# Fitting an antibody to a Paenibacillus DUF2573 protein

The target is a DUF2573 domain-containing protein from Paenibacillus. Its site spans helices, a loop and the chain's tail, and is rich in acidic residues.

Target: MTDNLSASFDALLEKYADLLTGHTDTATVEKVKMWALYNHMHKTMPNLTRHWNNANPEGKAAVRALFEEIKQMNEAHRANEGDEQ

Starting antibody Fv: VH: QVQLQESGPGLVKPSETLSLTCTVSGGSVNVRISSWIRQPPGKGLEWIGYIYPRIRTYYNPSLKSRVTISVDTAKNQFSLNLNSVTAADTAVYYCAREGNNRGSDGLSSRYMGVWGQGTPVTVSS VL: DIVMTQSPLSLPVTPGEPASMSCRSSQSVQLSDGRNFLDWYLQKPGQSPQLLIYLASNRASGVSDRFSGSGSGTNFTLKISRVEAEDVGVYYCMQNLEPPYTFGPGTKVDIK

This is the structural model for those sequences.
Amino acid sequence: MTDNLSASFDALLEKYADLLTGHTDTATVEKVKMWALYNHMHKTMPNLTRHWNNANPEGKAAVRALFEEIKQMNEAHRANEGDEQ
Amino acid sequence: QVQLQESGPGLVKPSETLSLTCTVSGGSVNVRISSWIRQPPGKGLEWIGYIYPRIRTYYNPSLKSRVTISVDTAKNQFSLNLNSVTAADTAVYYCAREGNNRGSDGLSSRYMGVWGQGTPVTVSS
Amino acid sequence: DIVMTQSPLSLPVTPGEPASMSCRSSQSVQLSDGRNFLDWYLQKPGQSPQLLIYLASNRASGVSDRFSGSGSGTNFTLKISRVEAEDVGVYYCMQNLEPPYTFGPGTKVDIK
């Protein structure tokens, strides 16, 4: 992967996290990456994620918490429209 | 217009818990990030932490083991608890609220657009 | 933690003249999309802080166009084109790229 692609993709991910959640701090961007990748892996290789969940109940709980956090941030961000008076 | 007002005792004994409340009017406490900031006498500003209601809190590592920020939706308030205070915690305490975090280009910012008047707290025996 | 420094710490000014102050951060406060997460706040004597500039260069609503912010990365400047008596106070920069959010020590602007 070239440095140009990596840098431009990092900028894309930060913009994606911003539009999705309203936040661009490093921890939030990493959570959005994990959330998106896990969702893709589960859709395309559900046996992999199910096996991992069964072997790692704390990891399963952490992923559930991550999905809830991203959902809550997205809902709050979408509700945050227009000027606050 | 959204307005913020701090309330709480102005005098706290060492080793006790400092408890302050910020009342939000003209807007819901639940829809914005709310912060606490303090200023020791004659000194600069120190960010204490914020609450994103029902989502997360972040605390300044310098205070993290002693600080809790919480929200009371029914009263439209958010609060600061700071445990085990010492004279070093003497300061004016401000509550603040993020403004609209969507810019004209659709991208966010983190500015604190509304501040309370501040409430002085002295830690003294 | 990102450490913020400001210079000068004390800035005597003459009404009608320009003023300039700087803010530096220990690491970049610029996001990869170019936004600089750097605000300026003014605390007038006896008052709470008020927002002047956000994202390095955007004036907050109601702030005079005599104030302008500039800079990127680790080095930022606030300028007042023509100082007025009401500009007296302490000017703080603050980074909000990464928690914990951190303020500079302030530049105290006084007449004369």
């Amino acid at each position: 992967m070239t440095d140009n692609l990596s840098a431009s993709f990092d900028a894309l991910l930060e913009k994606y996290a911003d539009l999705l959640t309203g936040h661009t701090d490093t921890a939030t961007v990493e959570k959005v990456k994990m959330w998106a990748l896990y969702n893709h892996m589960h859709k395309t290789m559900p046996n992999l994620t199910r096996h991992w969940n069964n072997a790692n109940p704390e990891g399963k709980a952490a992923v559930r918490a991550l999905f809830e956090e991203i959902k809550q941030m997205n809902e709050a961000h979408r509700a945050n429209e227009g000027d606050e008076q | 217009q959204v307005q913020l007002q701090e309330s709480g005792p102005g005098l706290v004994k060492p080793s006790e818990t400092l408890s302050l409340t910020c009342t939000v009017s003209g807007g819901s406490v639940n829809v914005r990030i709310s912060s606490w900031i303090r200023q020791p006498p004659g000194k600069g500003l120190e960010w204490i932490g914020y609450i994103y209601p029902r989502i997360r809190t972040y605390y300044n590592p310098s205070l993290k083991s002693r600080v809790t920020i919480s929200v009371d939706t029914a009263k439209n308030q958010f609060s600061l608890n700071l445990n085990s205070v010492t004279a070093a915690d003497t300061a004016v305490y401000y509550c603040a609220r993020e403004g609209n975090n969507r810019g004209s280009d659709g991208l966010s910012s983190r500015y604190m657009g509304v501040w309370g008047q501040g409430t002085p707290v002295t830690v003294s025996s | 933690d990102i450490v913020m420094t400001q210079s000068p710490l004390s800035l005597p000014v003459t009404p009608g003249e320009p003023a300039s102050m700087s803010c530096r951060s220990s690491q970049s406060v610029q996001l990869s999309d170019g936004r600089n997460f750097l605000d300026w706040y003014l605390q007038k004597p006896g008052q709470s802080p008020q927002l002047l500039i956000y994202l390095a260069s955007n004036r907050a609503s109601g702030v005079s166009d005599r104030f302008s912010g500039s800079g990127s990365g680790t080095n930022f400047t606030l300028k007042i084109s023509r100082v007025e008596a009401e500009d007296v106070g302490v000017y703080y920069c603050m980074q909000n790229l990464e928690p914990p959010y951190t303020f500079g020590p302030g530049t105290k602007v006084d007449i004369k």

Binder residues carry VH or VL, target residues have no prefix, and numbering is sequential along each chain. All structures and outcomes here are computed, not measured. Each mutant is built on the parent sequence, the best design so far, and its swaps are kept only if it does better.

## VH I55->Q

Problem: VH I55, in CDR-H2, rests against Q72 and M73. How does glutamine alter recognition?

Solution: Predicted recognition worsens sharply, with no reliable placement. This patch probably prefers a nonpolar partner.

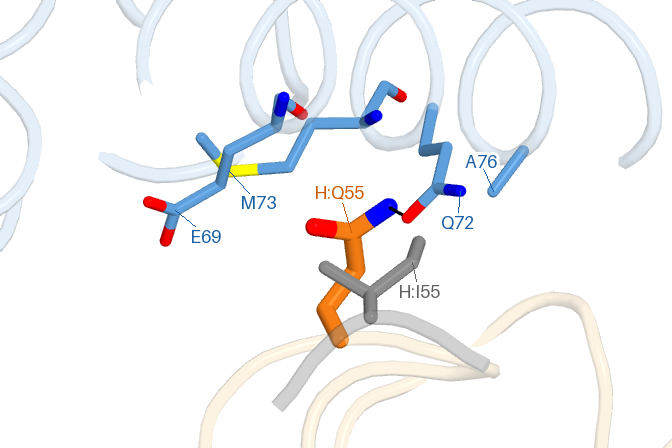
VH I55->Q near Q72 and M73, with the old side chain gray, the new orange and target residues blue. Only one of the repeated predictions is pictured each time, with dashes for its possible hydrogen bonds; the text counts only contacts that most of the models share.

## VL L31->W/S32->G

Problem: In CDR-L1, VL L31 touches E14 and T24, while VL S32 touches A11 and hydrogen-bonds to E14. Do tryptophan and glycine enhance binding?

Solution: No, predicted binding falls steeply and docking is uncertain. Added bulk or the lost hydroxyl could be responsible.

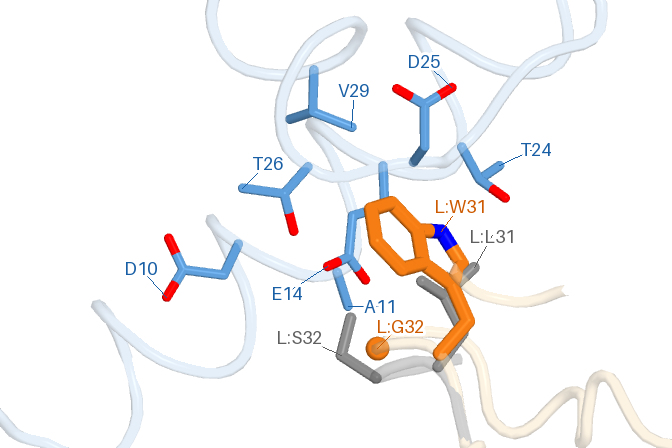
VL L31->W/S32->G on the parent pose, near A11, E14 and T24.

## VH R32->Y/VL E98->V

Problem: VH R32 (CDR-H1) bonds to N80 and E84; VL E98 (CDR-L3) hydrogen-bonds to T26 beside acidic D25. Do tyrosine and valine improve on the parent sequence?

Solution: No, modelled binding declines greatly, leaving no clear pose. Lost polar bonds may outweigh any relief from D25's repulsion.

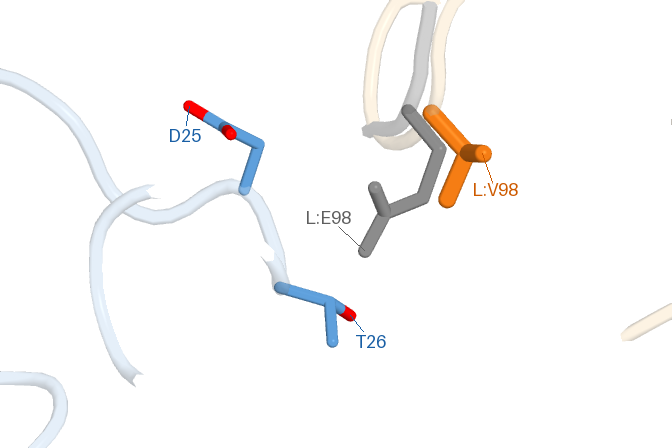
VL E98->V on the parent pose, near D25 and T26.

## VH Y52->F/G106->D

Problem: VH Y52 (CDR-H2) lies against H23, M73 and A76; VH G106 (CDR-H3) grazes L19. Is binding diminished with phenylalanine and aspartate?

Solution: Yes, predicted binding is much diminished, and placement is unreliable. The hydroxyl may matter, or aspartate may fit poorly beside L19.

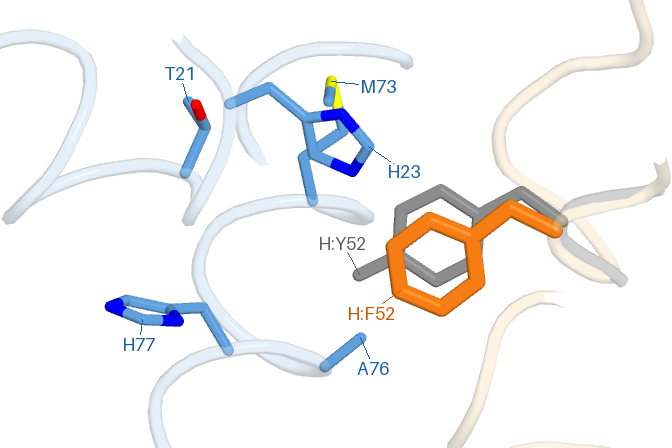
VH Y52->F on the parent pose, near H23, M73 and A76.

## VH R56->V/N101->S/L107->G

Problem: VH R56 (CDR-H2) bonds to T28 and E69 and touches M73. In CDR-H3, VH N101 hydrogen-bonds to N80 and VH L107 touches K15. How do these smaller residues alter recognition?

Solution: Computed recognition worsens greatly, with no convincing complex. Losing the E69 salt bridge is one plausible cause among several.

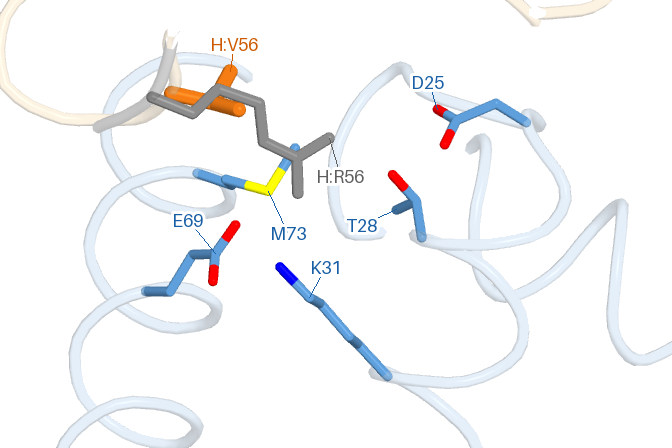
VH R56->V on the parent pose, near T28, E69 and M73.

## VH N100->L

Problem: VH N100, in CDR-H3, only brushes N80, D83 and E84. Does leucine enhance binding?

Solution: Yes, predicted binding is enhanced, and this becomes the parent sequence. Leucine settles against N80 and G82 while its backbone hydrogen-bonds to D83. A closer fit to the tail seems to outweigh contacts lost elsewhere with A76 and G22.

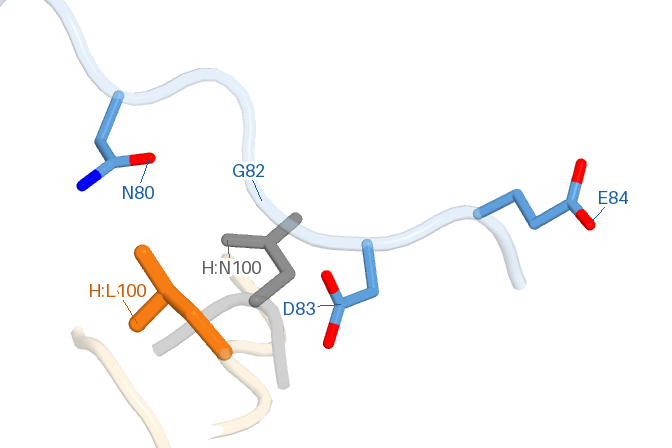
VH N100->L near N80, G82 and D83.

## VH R32->T/R56->L

Problem: VH R32 now forms a salt bridge with D83, and VH R56 with D25 and E69. Do threonine and leucine improve on the parent sequence?

Solution: No, predicted binding drops sharply and the pose is uncertain. Neutral replacements probably forfeit attraction to these acids.

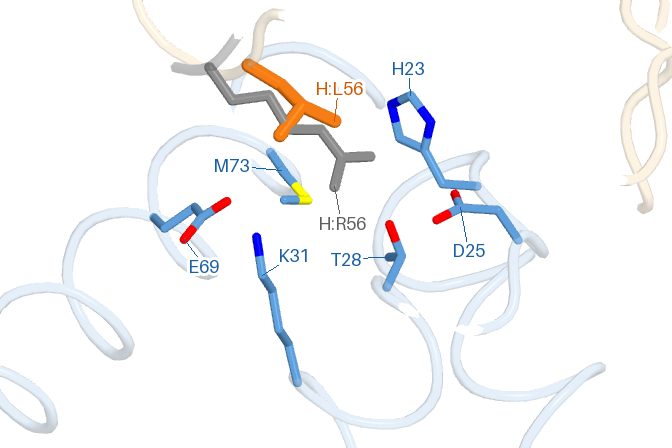
VH R56->L near D25, T28 and E69.

## VH I33->V/R56->V

Problem: VH I33 (CDR-H1) grazes H23, while VH R56 pairs with D25 and E69. Is binding diminished with valine at both?

Solution: Yes, modelled binding is far weaker, without a dependable pose. Suspicion again falls on losing VH R56, although that swap is not isolated.

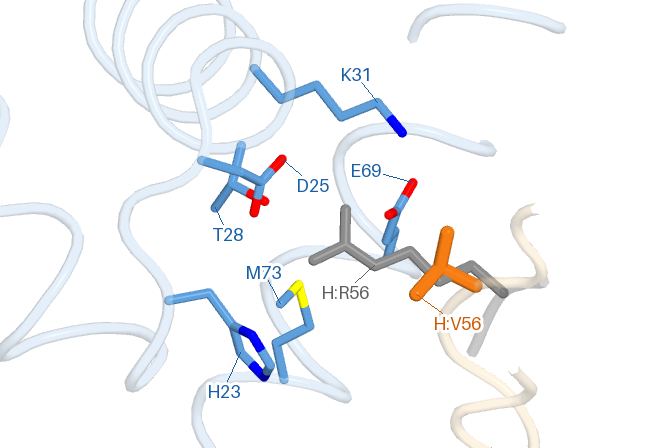
VH R56->V on the parent pose, near D25 and E69.

## VH V31->I/VL S32->T

Problem: The backbone of VH V31 (CDR-H1) hydrogen-bonds to N80; VL S32 meets A11 and E14. How do isoleucine and threonine alter recognition?

Solution: Predicted recognition worsens greatly. Bonds to N80 and E14 survive, but the A11 contact goes, and VH L100 releases G82 and D83. Crowding is possible, though these changes hardly explain so large a fall.

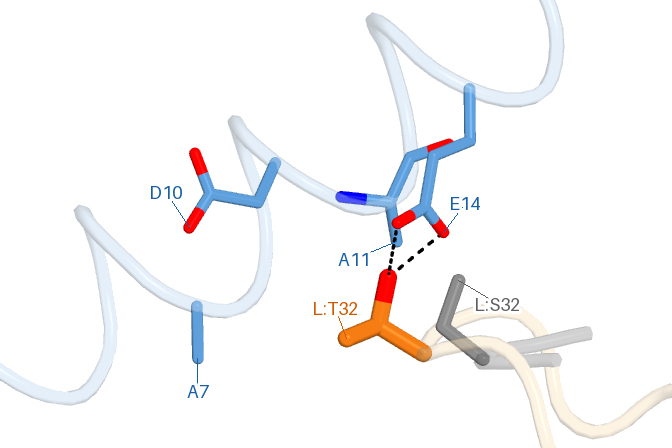
VL S32->T near A11 and E14.

## VH Y52->L/VL R35->K/VL L97->R

Problem: VH Y52 touches H23, VL R35 (CDR-L1) pairs with D18, and VL L97 (CDR-L3) skims D25. Does this mutant enhance binding?

Solution: No, computed binding is much reduced, with no trustworthy placement. The lost aromatic ring, lysine's shorter reach or the bulky new arginine could each contribute.

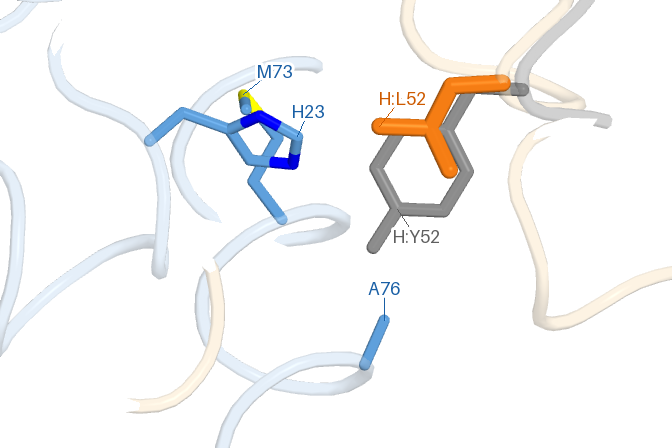
VH Y52->L on the parent pose, near H23, M73 and A76.

## VH I55->Y/Y111->W

Problem: VH I55 contacts Q72 and M73; VH Y111 (CDR-H3) scarcely reaches D83. Do larger aromatics improve on the parent sequence?

Solution: No, predicted binding declines steeply and docking is unresolved. Together with the glutamine result, this suggests VH position 55 suits a compact hydrophobe, though tryptophan may share the blame.

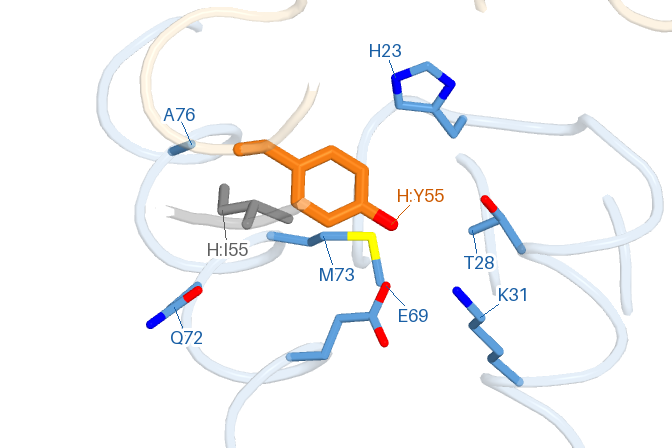
VH I55->Y near Q72 and M73.

## VH V29->I

Problem: VH V29, in CDR-H1, makes no lasting target contact. Is binding diminished with isoleucine?

Solution: No, predicted binding is about the same, and the parent sequence stays. Small contacts appear elsewhere with N80 and A76, but isoleucine itself remains off the interface, which probably explains the tolerance.

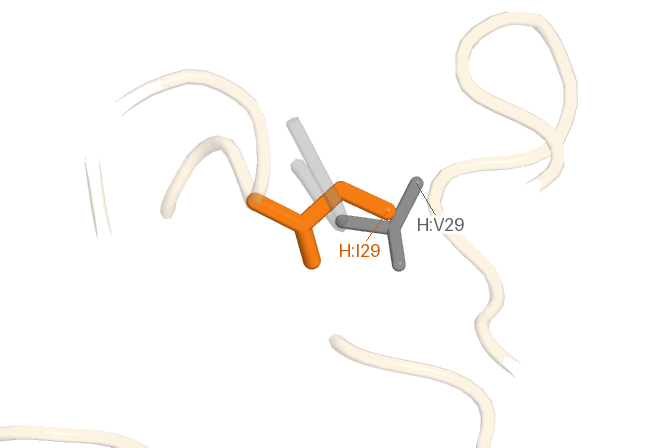
VH V29->I, with no target residue close enough to draw.

## VH V29->I/V31->N/L107->G

Problem: VH V29 lies off the interface, VH V31 bonds to N80, and VH L107 now touches D18 and L19. How does this mutant alter recognition?

Solution: Predicted recognition improves, and all three swaps are kept. VH N31 retains the backbone bond and reaches A76, VH R54 gains a hydrogen bond to Q72, and VH G107 merely brushes the target. Since VH V29->I alone is neutral, the gain probably involves the other swaps.

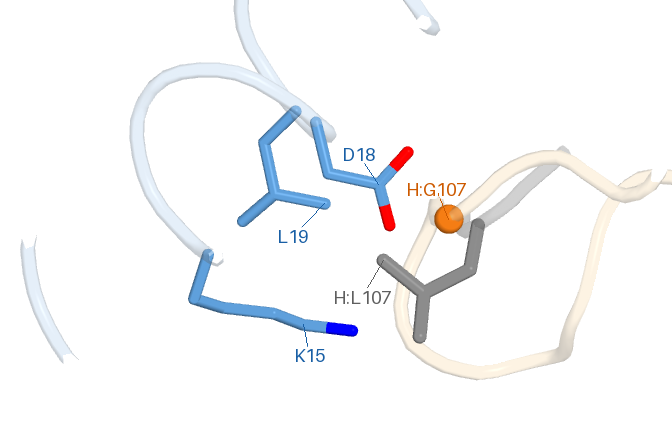
VH L107->G near K15, D18 and L19.

## VH R32->Q/VH G99->S/VL Y54->W

Problem: VH R32 bonds to N80 and D83, VH G99 (CDR-H3) grazes D83, and framework VL Y54 grazes Q85. Does this mutant enhance binding?

Solution: No, modelled binding is reduced. Glutamine keeps the N80 hydrogen bond, neither other newcomer holds a contact, and VH L100 releases G82 and D83. The missing salt bridge is a likely contributor.

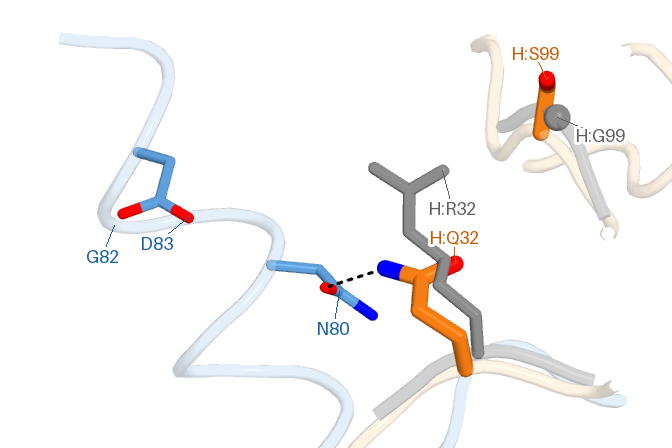
VH R32->Q/G99->S near N80, G82 and D83.

## VH D105->Q/VL R35->T

Problem: VH D105 (CDR-H3) forms a salt bridge with K15, and VL R35 with D18. Do glutamine and threonine improve on the parent sequence?

Solution: No, predicted binding declines. Neither replacement holds the target, and VH L100 again loses G82 and D83. A new hydrogen bond from VH S108 to D18 apparently cannot replace the charge pairs.

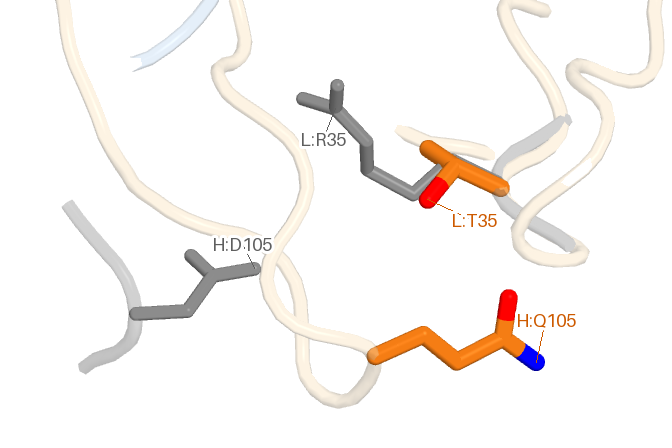
VH D105->Q/VL R35->T, with the old binder on the new pose and no target residue close enough to draw.

## VH S108->T/VL F37->N

Problem: VH S108 (CDR-H3) touches G22 and bonds through its backbone to D18; VL F37 (CDR-L1) skims T24. Is binding diminished with threonine and asparagine?

Solution: No, predicted binding is enhanced, and both swaps are kept. Their own contacts are unchanged, so the cause is unclear. Elsewhere, VH N31 reaches A79, VH Y52 meets M73 and VL S32 adds a backbone bond to E14, while VH L100 loses G82 and D83.

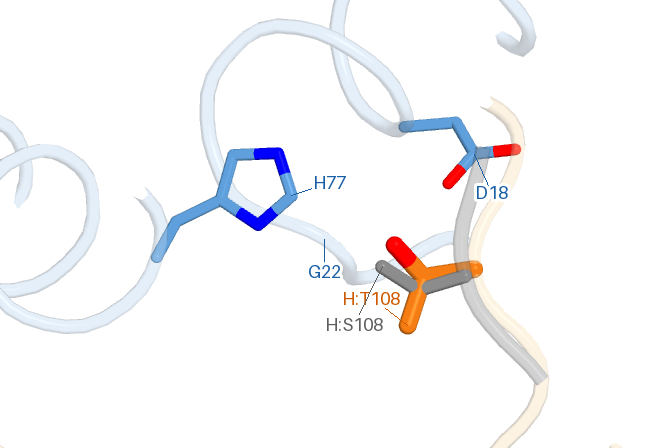
VH S108->T near D18, G22 and H77.

## What the target wants

The best design carries VH V29->I/V31->N/N100->L/L107->G/S108->T and VL F37->N. It is predicted to be far better than the start, with moderate confidence in its interface.

Final sequence: VH: QVQLQESGPGLVKPSETLSLTCTVSGGSINNRISSWIRQPPGKGLEWIGYIYPRIRTYYNPSLKSRVTISVDTAKNQFSLNLNSVTAADTAVYYCAREGLNRGSDGGTSRYMGVWGQGTPVTVSS VL: DIVMTQSPLSLPVTPGEPASMSCRSSQSVQLSDGRNNLDWYLQKPGQSPQLLIYLASNRASGVSDRFSGSGSGTNFTLKISRVEAEDVGVYYCMQNLEPPYTFGPGTKVDIK

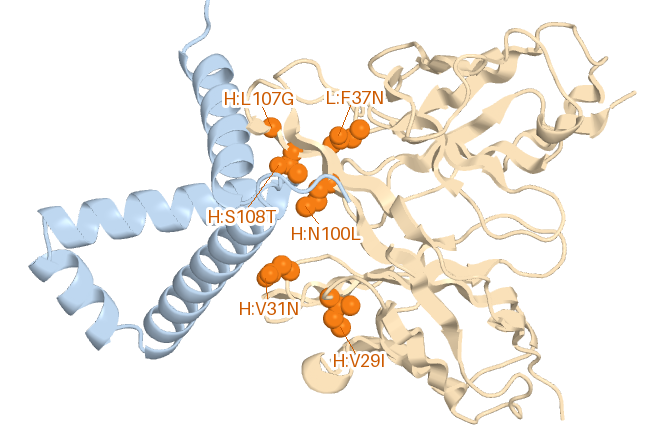
The final complex, with target pale blue, binder pale orange and changed side chains as orange spheres.

The predictions favor complementary charges: VH R32 against D83, VH R56 against D25 and E69, VL R35 against D18, and VH D105 against K15. They also favor compact, nonpolar VH I55 on Q72 and M73, aromatic VH Y52 beside H23, small polar VL S32 at E14, and hydrogen bonds from VH R110 and VL E98 to the G22–T26 loop. Most of these preferences are inferred from contacts or combined swaps.

The modelled gains come at positions making light or backbone contacts, most clearly with leucine at VH 100 beside N80, whose bonds to D83 appear dispensable. The predictions argue against neutralising the salt bridges, making VH I55 polar, or adding bulk at VH I55, VL L31 or VL S32.